The target is a tetratricopeptide repeat protein from Hymenobacter siberiensis.

Target sequence: MYLAQKAWQLARQLNFDKGRGRAQGVIGMVLRERGELPKAYANQQIALQLSCQSHNPEGEASTLNGLGNISLDLRQYPEAIEHYRASEVLYRRL

Starting nanobody, numbered sequentially along the chain: QVQLQESGGGLVQAGGSLRLSCAASGTIFIILTMGWYRQAPGKEREFVATITLSGSTKYADSVKGRFTISRDNAKNTVYLQMNSLKPEDTAVYYCAVSRSVSLRSEGAVNYWGQGTQVTVSS

Predicted starting complex, target first:
């Protein structure tokens, strides 16, 4: 009984974090389209953290790609390369 | 969470060499940056070297030309080859890992090792 309740509570928390991660990623994409690049970057970093907390490697890879795109817009080319390569590594594992 | 296992420290004569290793385990995340900091007695912890996932390196001015950082991405392991050691290099050396591309800030470090002592006698 107790272990089953704990399992359900953890599953709800992981799904909530996954949903929040997706929402933050979408907000980051909108902010990027509007040219609000520091805010876009901050939103994608929150999305990355939530993907990691919810054990969501697909979300992690997608968010790293988004951070690469924003880094390009900011003309931070070495940073963009690091984010893109990390995304590539994760996609190969998937 | 992430566990960091450091090795390779010890006592060495000035002019000698040591190689430090730090293996990261327990991670399900990509480690973007690995590196080394050091702390001498009575001093603040200071940056030594970092290396990114793609192999880009940064060094403190005090160690350039003497220390070489490298990593093995398949093993999640970072190495520090320390040559031409000086008594001023005596410190506890800490392994550091980060999920960000930050290269020179303690605030960007997500996990620290327990440290390994390096002692350089004159």
């Amino acid at each position: 009984m107790y272990l089953a309740q704990k399992a359900w509570q953890l599953a709800r928390q992981l799904n909530f974090d996954k949903g929040r991660g997706r929402a933050q990623g979408v907000i980051g994409m909108v902010l990027r389209e509007r040219g609000e690049l520091p805010k876009a970057y901050a939103n994608q970093q929150i999305a990355l953290q939530l993907s990691c907390q919810s054990h969501n490697p697909e979300g992690e890879a997608s968010t790293l790609n988004g951070l690469g795109n924003i880094s390009l817009d900011l003309r931070q080319y070495p940073e963009a390369i690091e984010h893109y390569r990390a995304s590539e590594v994760l996609y190969r594992r998937l | 969470q992430v566990q960091l296992q450091e090795s390779g420290g010890g006592l060495v004569q000035a002019g000698g060499s040591l190689r430090l290793s730090c293996a990261a385990s327990g991670t399900i995340f990509i480690i973007l940056t690995m590196g080394w900091y050091r702390q001498a007695p009575g001093k603040e912890r200071e940056f030594v070297a970092t290396i990114t996932l793609s192999g880009s390196t940064k060094y403190a001015d005090s160690v350039k030309g003497r220390f070489t950082i490298s990593r093995d991405n398949a093993k999640n392991t970072v190495y520090l080859q320390m040559n031409s050691l000086k008594p001023e290099d005596t410190a506890v050396y800490y392994c550091a890992v980060s999920r960000s591309v930050s290269l020179r800030s303690e605030g960007a470090v997500n996990y620290w090792g327990q440290g390994t002592q390096v002692t350089v006698s004159s």

All structures and effects on binding described here come from computation, and none has been measured.

The first mutant of the nanobody is I28W+T52F+V101H, with one substitution in each CDR. The starting design has no reliable placement on the target, so the old residues have no assignable contacts. The mutant is predicted to bind more weakly. Its placement is also uncertain, leaving no structural explanation.

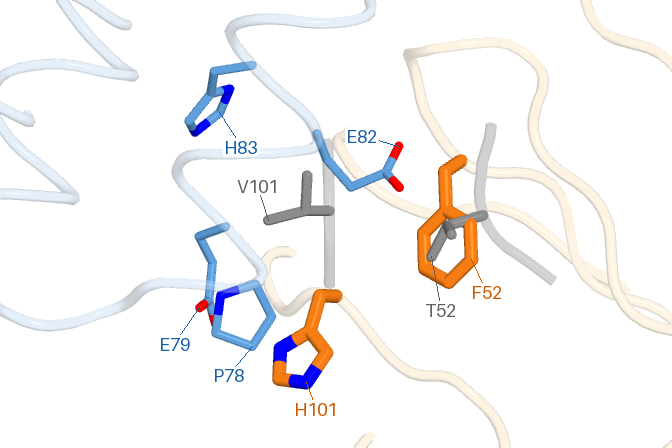
Binder V101H and T52F near target P78, E79, E82 and H83, with old side chains gray, new ones orange and target residues blue. Dashes in these pictures mark polar contacts in a single prediction; only those that persist from model to model count as bonds in the text.

I28N+F29Y+I30S makes three consecutive hydrophobic CDR1 residues more polar; their partners in the starting design are unknown. The combination is predicted to be deleterious. The model still cannot place the binder with confidence.

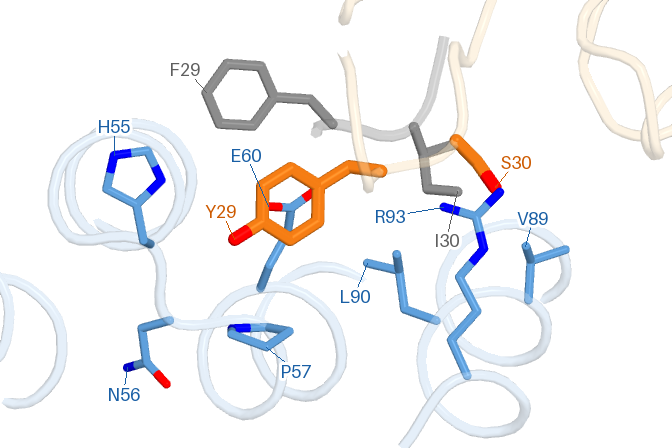
Binder I30S and F29Y near target H55, E60, V89, L90 and R93.

L32F+L53F+S56A puts aromatic rings in CDR1 and CDR2 and removes a CDR2 hydroxyl, again at positions without established contacts. Weaker binding is predicted. The pose remains unresolved, and no single substitution can be blamed.

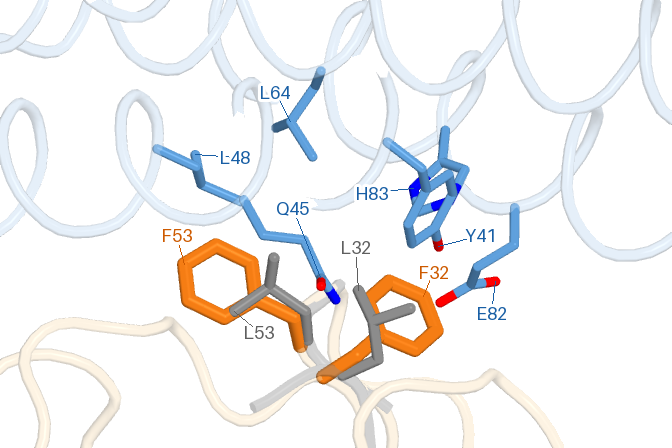
Binder L32F and L53F near target Y41, Q45, L48 and L64, with the old binder overlaid on the new pose.

I30A+S100T+N110D shortens a CDR1 side chain and adds a methyl group and a negative charge to CDR3. None of the old residues has a known partner. This mutant is predicted to bind more weakly than the start, and it offers no dependable interface to interpret.

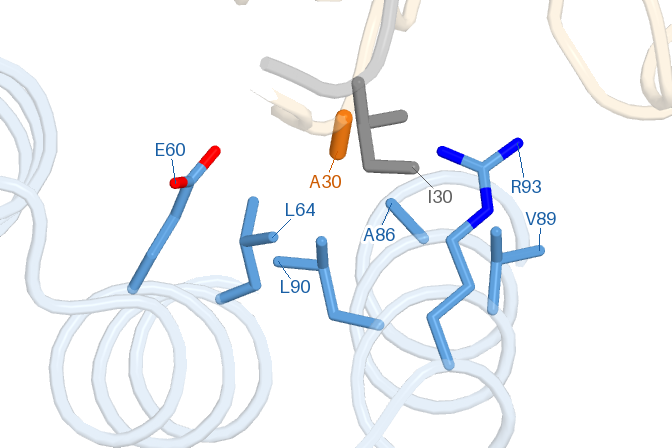
Binder I30A near target E60, L64, A86, V89 and L90.

I30V+T52H+V101N trims CDR1 position 30 more gently, while placing an imidazole in CDR2 and an amide in CDR3, all at sites with undefined contacts. The predicted effect is deleterious. Where this mutant sits on the target is unclear.

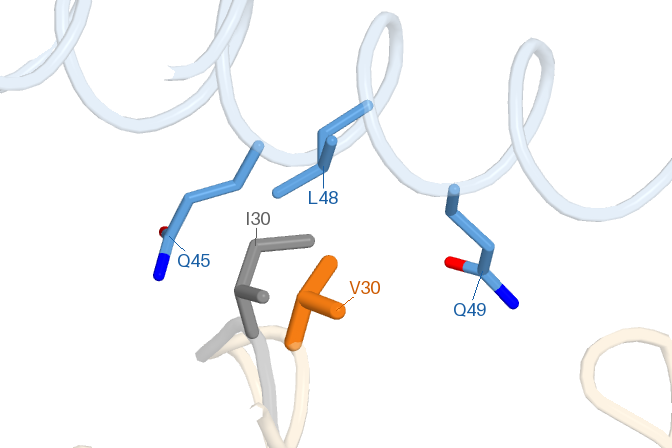
Binder I30V near target Q45, L48 and Q49, with the old binder overlaid on the new pose.

S54H replaces a small CDR2 serine, which has no assigned partner, with a polar ring. The mutant is predicted to bind more weakly. Without a trustworthy pose, crowding cannot be distinguished from the loss of a useful hydroxyl.

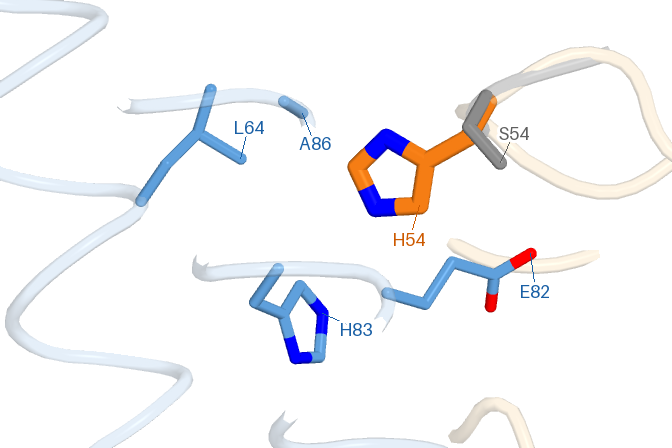
Binder S54H near target L64, E82, H83 and A86, with the old binder overlaid on the new pose.

L32F, tried alone, exchanges a CDR1 leucine of unknown contacts for a larger aromatic residue. It is predicted to be deleterious. The extra hydrophobic surface does not settle the binder into a credible position.

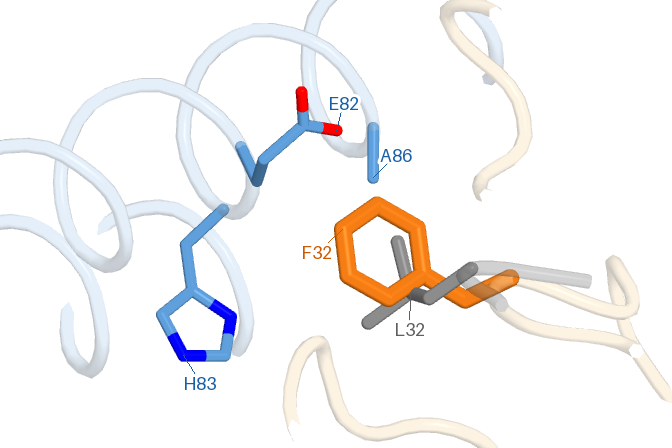
Binder L32F near target E82, H83 and A86.

F29V+L53M+S54R removes a ring from CDR1 and gives CDR2 two long, flexible side chains, one positively charged. What the old residues touch is undetermined. Predicted binding weakens, and the arrangement of the complex stays in doubt.

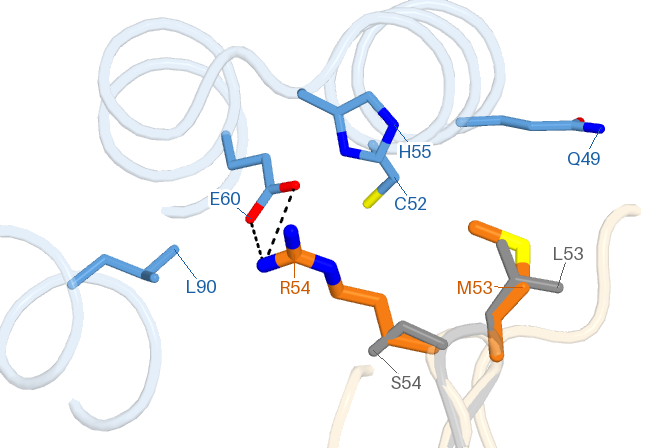
Binder S54R and L53M near target Q49, C52, H55 and E60, with the old binder overlaid on the new pose.

V101R swaps a compact CDR3 valine, also without defined contacts, for a long cationic side chain. This substitution is predicted to be deleterious. No reliable pose emerges to show why.

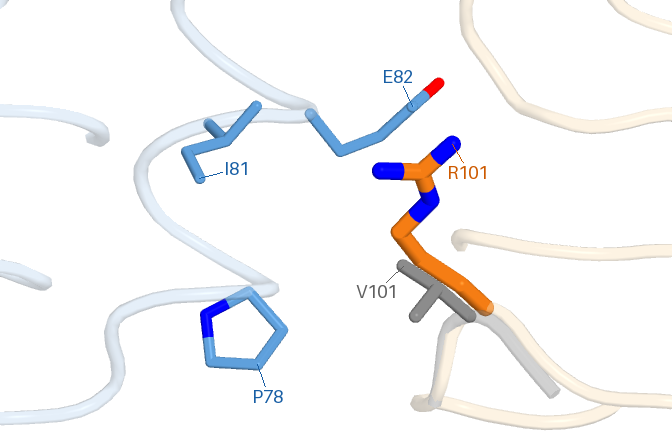
Binder V101R near target P78, I81 and E82, with the old binder overlaid on the new pose.

F29R+L32F introduces a charge and a ring at two CDR1 positions whose partners are unassigned. The pair is predicted to bind more weakly and is no easier to place. The starting sequence remains the best design so far.

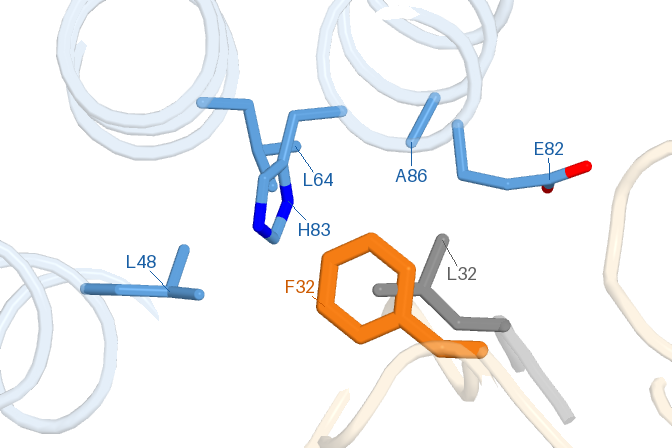
Binder L32F near target L48, L64, E82, H83 and A86.

R99I replaces a CDR3 arginine, whose contacts are likewise unknown, with a branched hydrophobic residue. The mutant is predicted to bind far more tightly and becomes the best design so far. It now has a well-defined pose, with I99 resting against L48, Q49 and C52 on a target helix. That patch is uncharged and partly hydrophobic, so isoleucine probably fits where an arginine would be costly to shield from water.

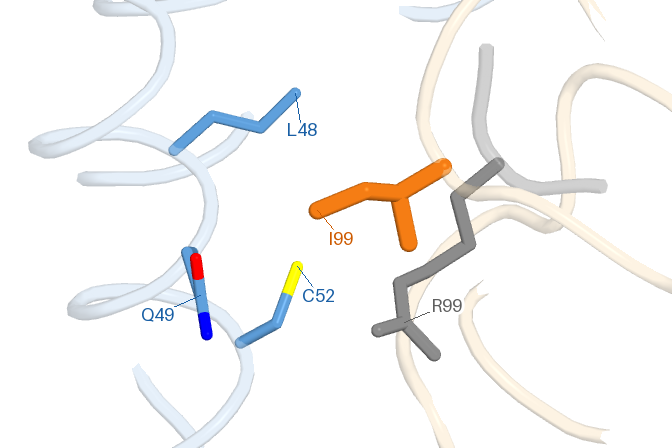
Binder R99I near target L48, Q49 and C52.

I30K is made on the R99I background. In CDR1, I30 lies against target A86, V89 and L90 and makes a backbone hydrogen bond with target E60. The lysine is predicted to be deleterious and is not kept.

K30 forms a salt bridge with target E60, touches L48, C52 and L90, and hydrogen-bonds through its backbone to Q49, but the whole binder shifts. Binder F29 moves from target C52 to Q49, L32 leaves target A86, and I28 loses its backbone bond to target R93. In CDR2, S54 gains contact with target R85 and S56 a hydrogen bond to target E82. The new polar interactions apparently do not repay the loss of the original hydrophobic fit.

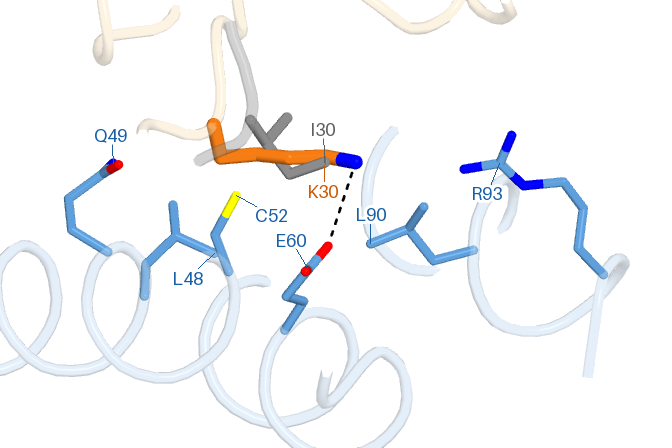
Binder I30K near target L48, Q49, C52, E60 and L90, with the old binder overlaid on the new pose.

L53S puts a small polar residue in place of the CDR2 leucine that lies against target R85 and A86. Much weaker binding is predicted, and R99I remains the best design so far. The pose becomes unreliable again. Leucine probably anchors the loop by covering the target's alanine and the aliphatic stem of its arginine, which serine is too short and polar to do.

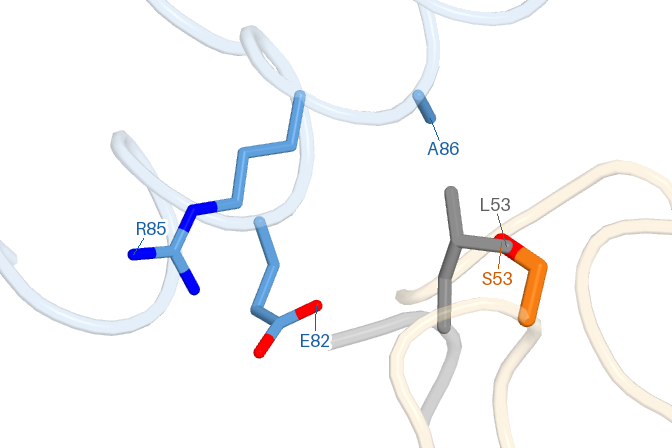
Binder L53S near target E82, R85 and A86.

S54T+S56R+S100R changes three serines. In CDR2, S54 hydrogen-bonds to target E82 through both backbone and side chain, while S56 only grazes that glutamate. In CDR3, S100 has marginal contact with target Q45. The combination is predicted to be beneficial and is carried forward.

T54 retains the hydrogen bonding and also packs against target E82 and R85. R56 reaches target P78, while R100 still only brushes Q45. Added packing in CDR2 is a plausible explanation, and positive charge may suit the nearby acidic residues, although no salt bridge appears. The individual contributions are not separated.

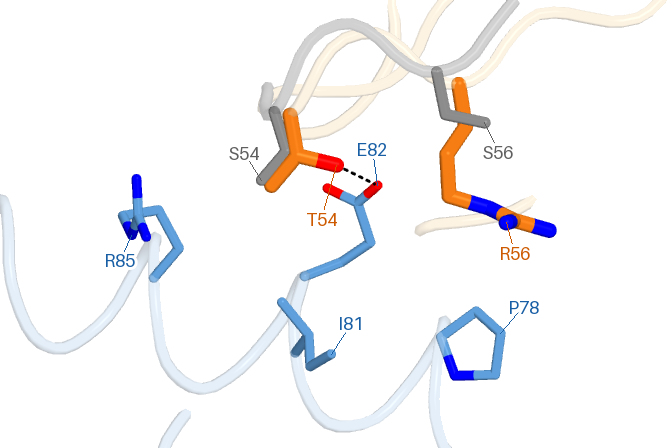
Binder S54T and S56R near target P78, I81, E82 and R85.

I28T+L32I alters CDR1. I28 leans on H55, in a target loop, and makes a backbone hydrogen bond to target R93; L32 contacts target L64 and A86. The mutant is predicted to bind more tightly and becomes the best design so far.

T28 hydrogen-bonds to target H55 and gives up the R93 bond, while I32 keeps only the A86 contact. A hydroxyl may suit the histidine better than a hydrocarbon does. However, the contacts alone do not clearly explain the gain, and either substitution could be responsible.

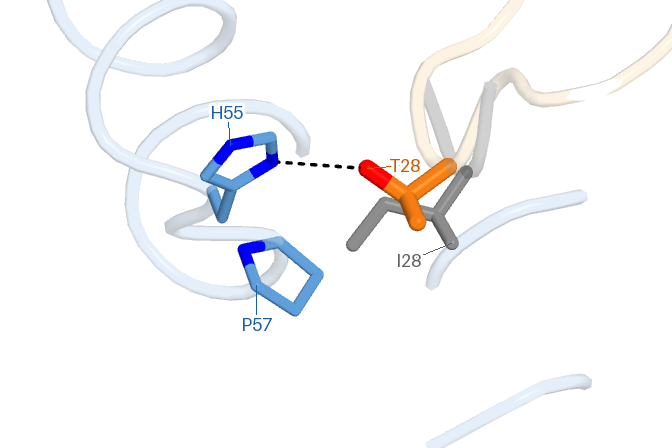
Binder I28T near target H55 and P57.

T28I+L53A+R56K changes the threonine bonded to target H55, the leucine against target R85 and A86, and the arginine on target P78. At this stage the L53 backbone also hydrogen-bonds to target E82. The combination is predicted to be strongly deleterious and is discarded.

The binder no longer has a dependable pose. Shortening L53 is the leading suspect, since L53S alone has a similar effect and I28 is present in earlier well-placed designs. The other two substitutions may still contribute.

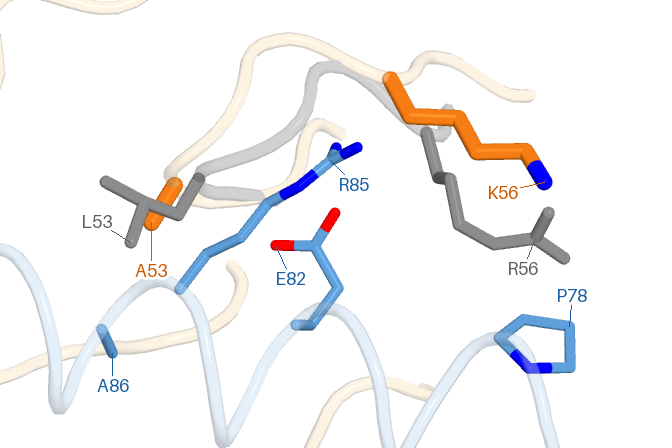
Binder L53A and R56K near target P78, E82, R85 and A86.

F29L+T52N replaces the CDR1 phenylalanine that rests on target C52 and the CDR2 threonine that both packs against and hydrogen-bonds to target E82. This mutant is predicted to bind far more weakly and is not retained.

L29 still touches target C52 and N52 still touches target E82, but the hydrogen bond is gone. Asparagine may present its donor in an unsuitable geometry, and leucine may cover the cysteine less well than a ring. The pair does not reveal which matters more.

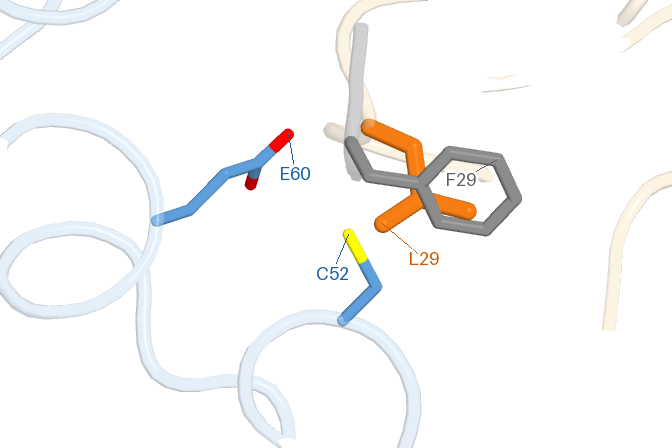
Binder F29L near target C52 and E60.

The overall best design is I28T+L32I+S54T+S56R+R99I+S100R. It is predicted to bind far more tightly than the start, with a confidently modelled interface.

Final sequence: QVQLQESGGGLVQAGGSLRLSCAASGTTFIIITMGWYRQAPGKEREFVATITLTGRTKYADSVKGRFTISRDNAKNTVYLQMNSLKPEDTAVYYCAVSIRVSLRSEGAVNYWGQGTQVTVSS

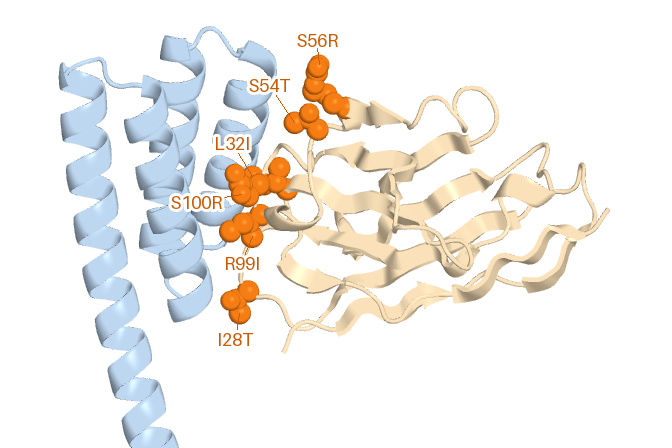
The final complex, with the target pale blue, the binder pale orange and the side chains that differ from the start shown as orange spheres.

Against this target, the predictions favor hydrophobic anchors on the helices, supported by short hydrogen-bonding side chains. The clearest preferences are for isoleucine at binder position 99, against target L48, Q49 and C52; leucine at 53, against target R85 and A86; and isoleucine at 30, against target A86, V89 and L90. Binder F29 and I32 extend this packing to target C52 and A86, and V101 lies against target E79, E82 and H83.

Target E82 is the polar center, accepting hydrogen bonds from the hydroxyls of binder T52 and T54 and from the CDR2 backbone. Binder T28 bonds to target H55 and N110 to target Q49, while R56 and R100 contact target P78 and Q45. Support for these side chains is less direct, because it comes from modelled contacts and combined substitutions.

The predictions argue against arginine at binder position 99, a small residue at 53, and F29L together with T52N. They also disfavor lysine at 30, even though it gains a salt bridge. The early mutants lack a reliable pose, so they say little about what their positions would tolerate once I99 is in place.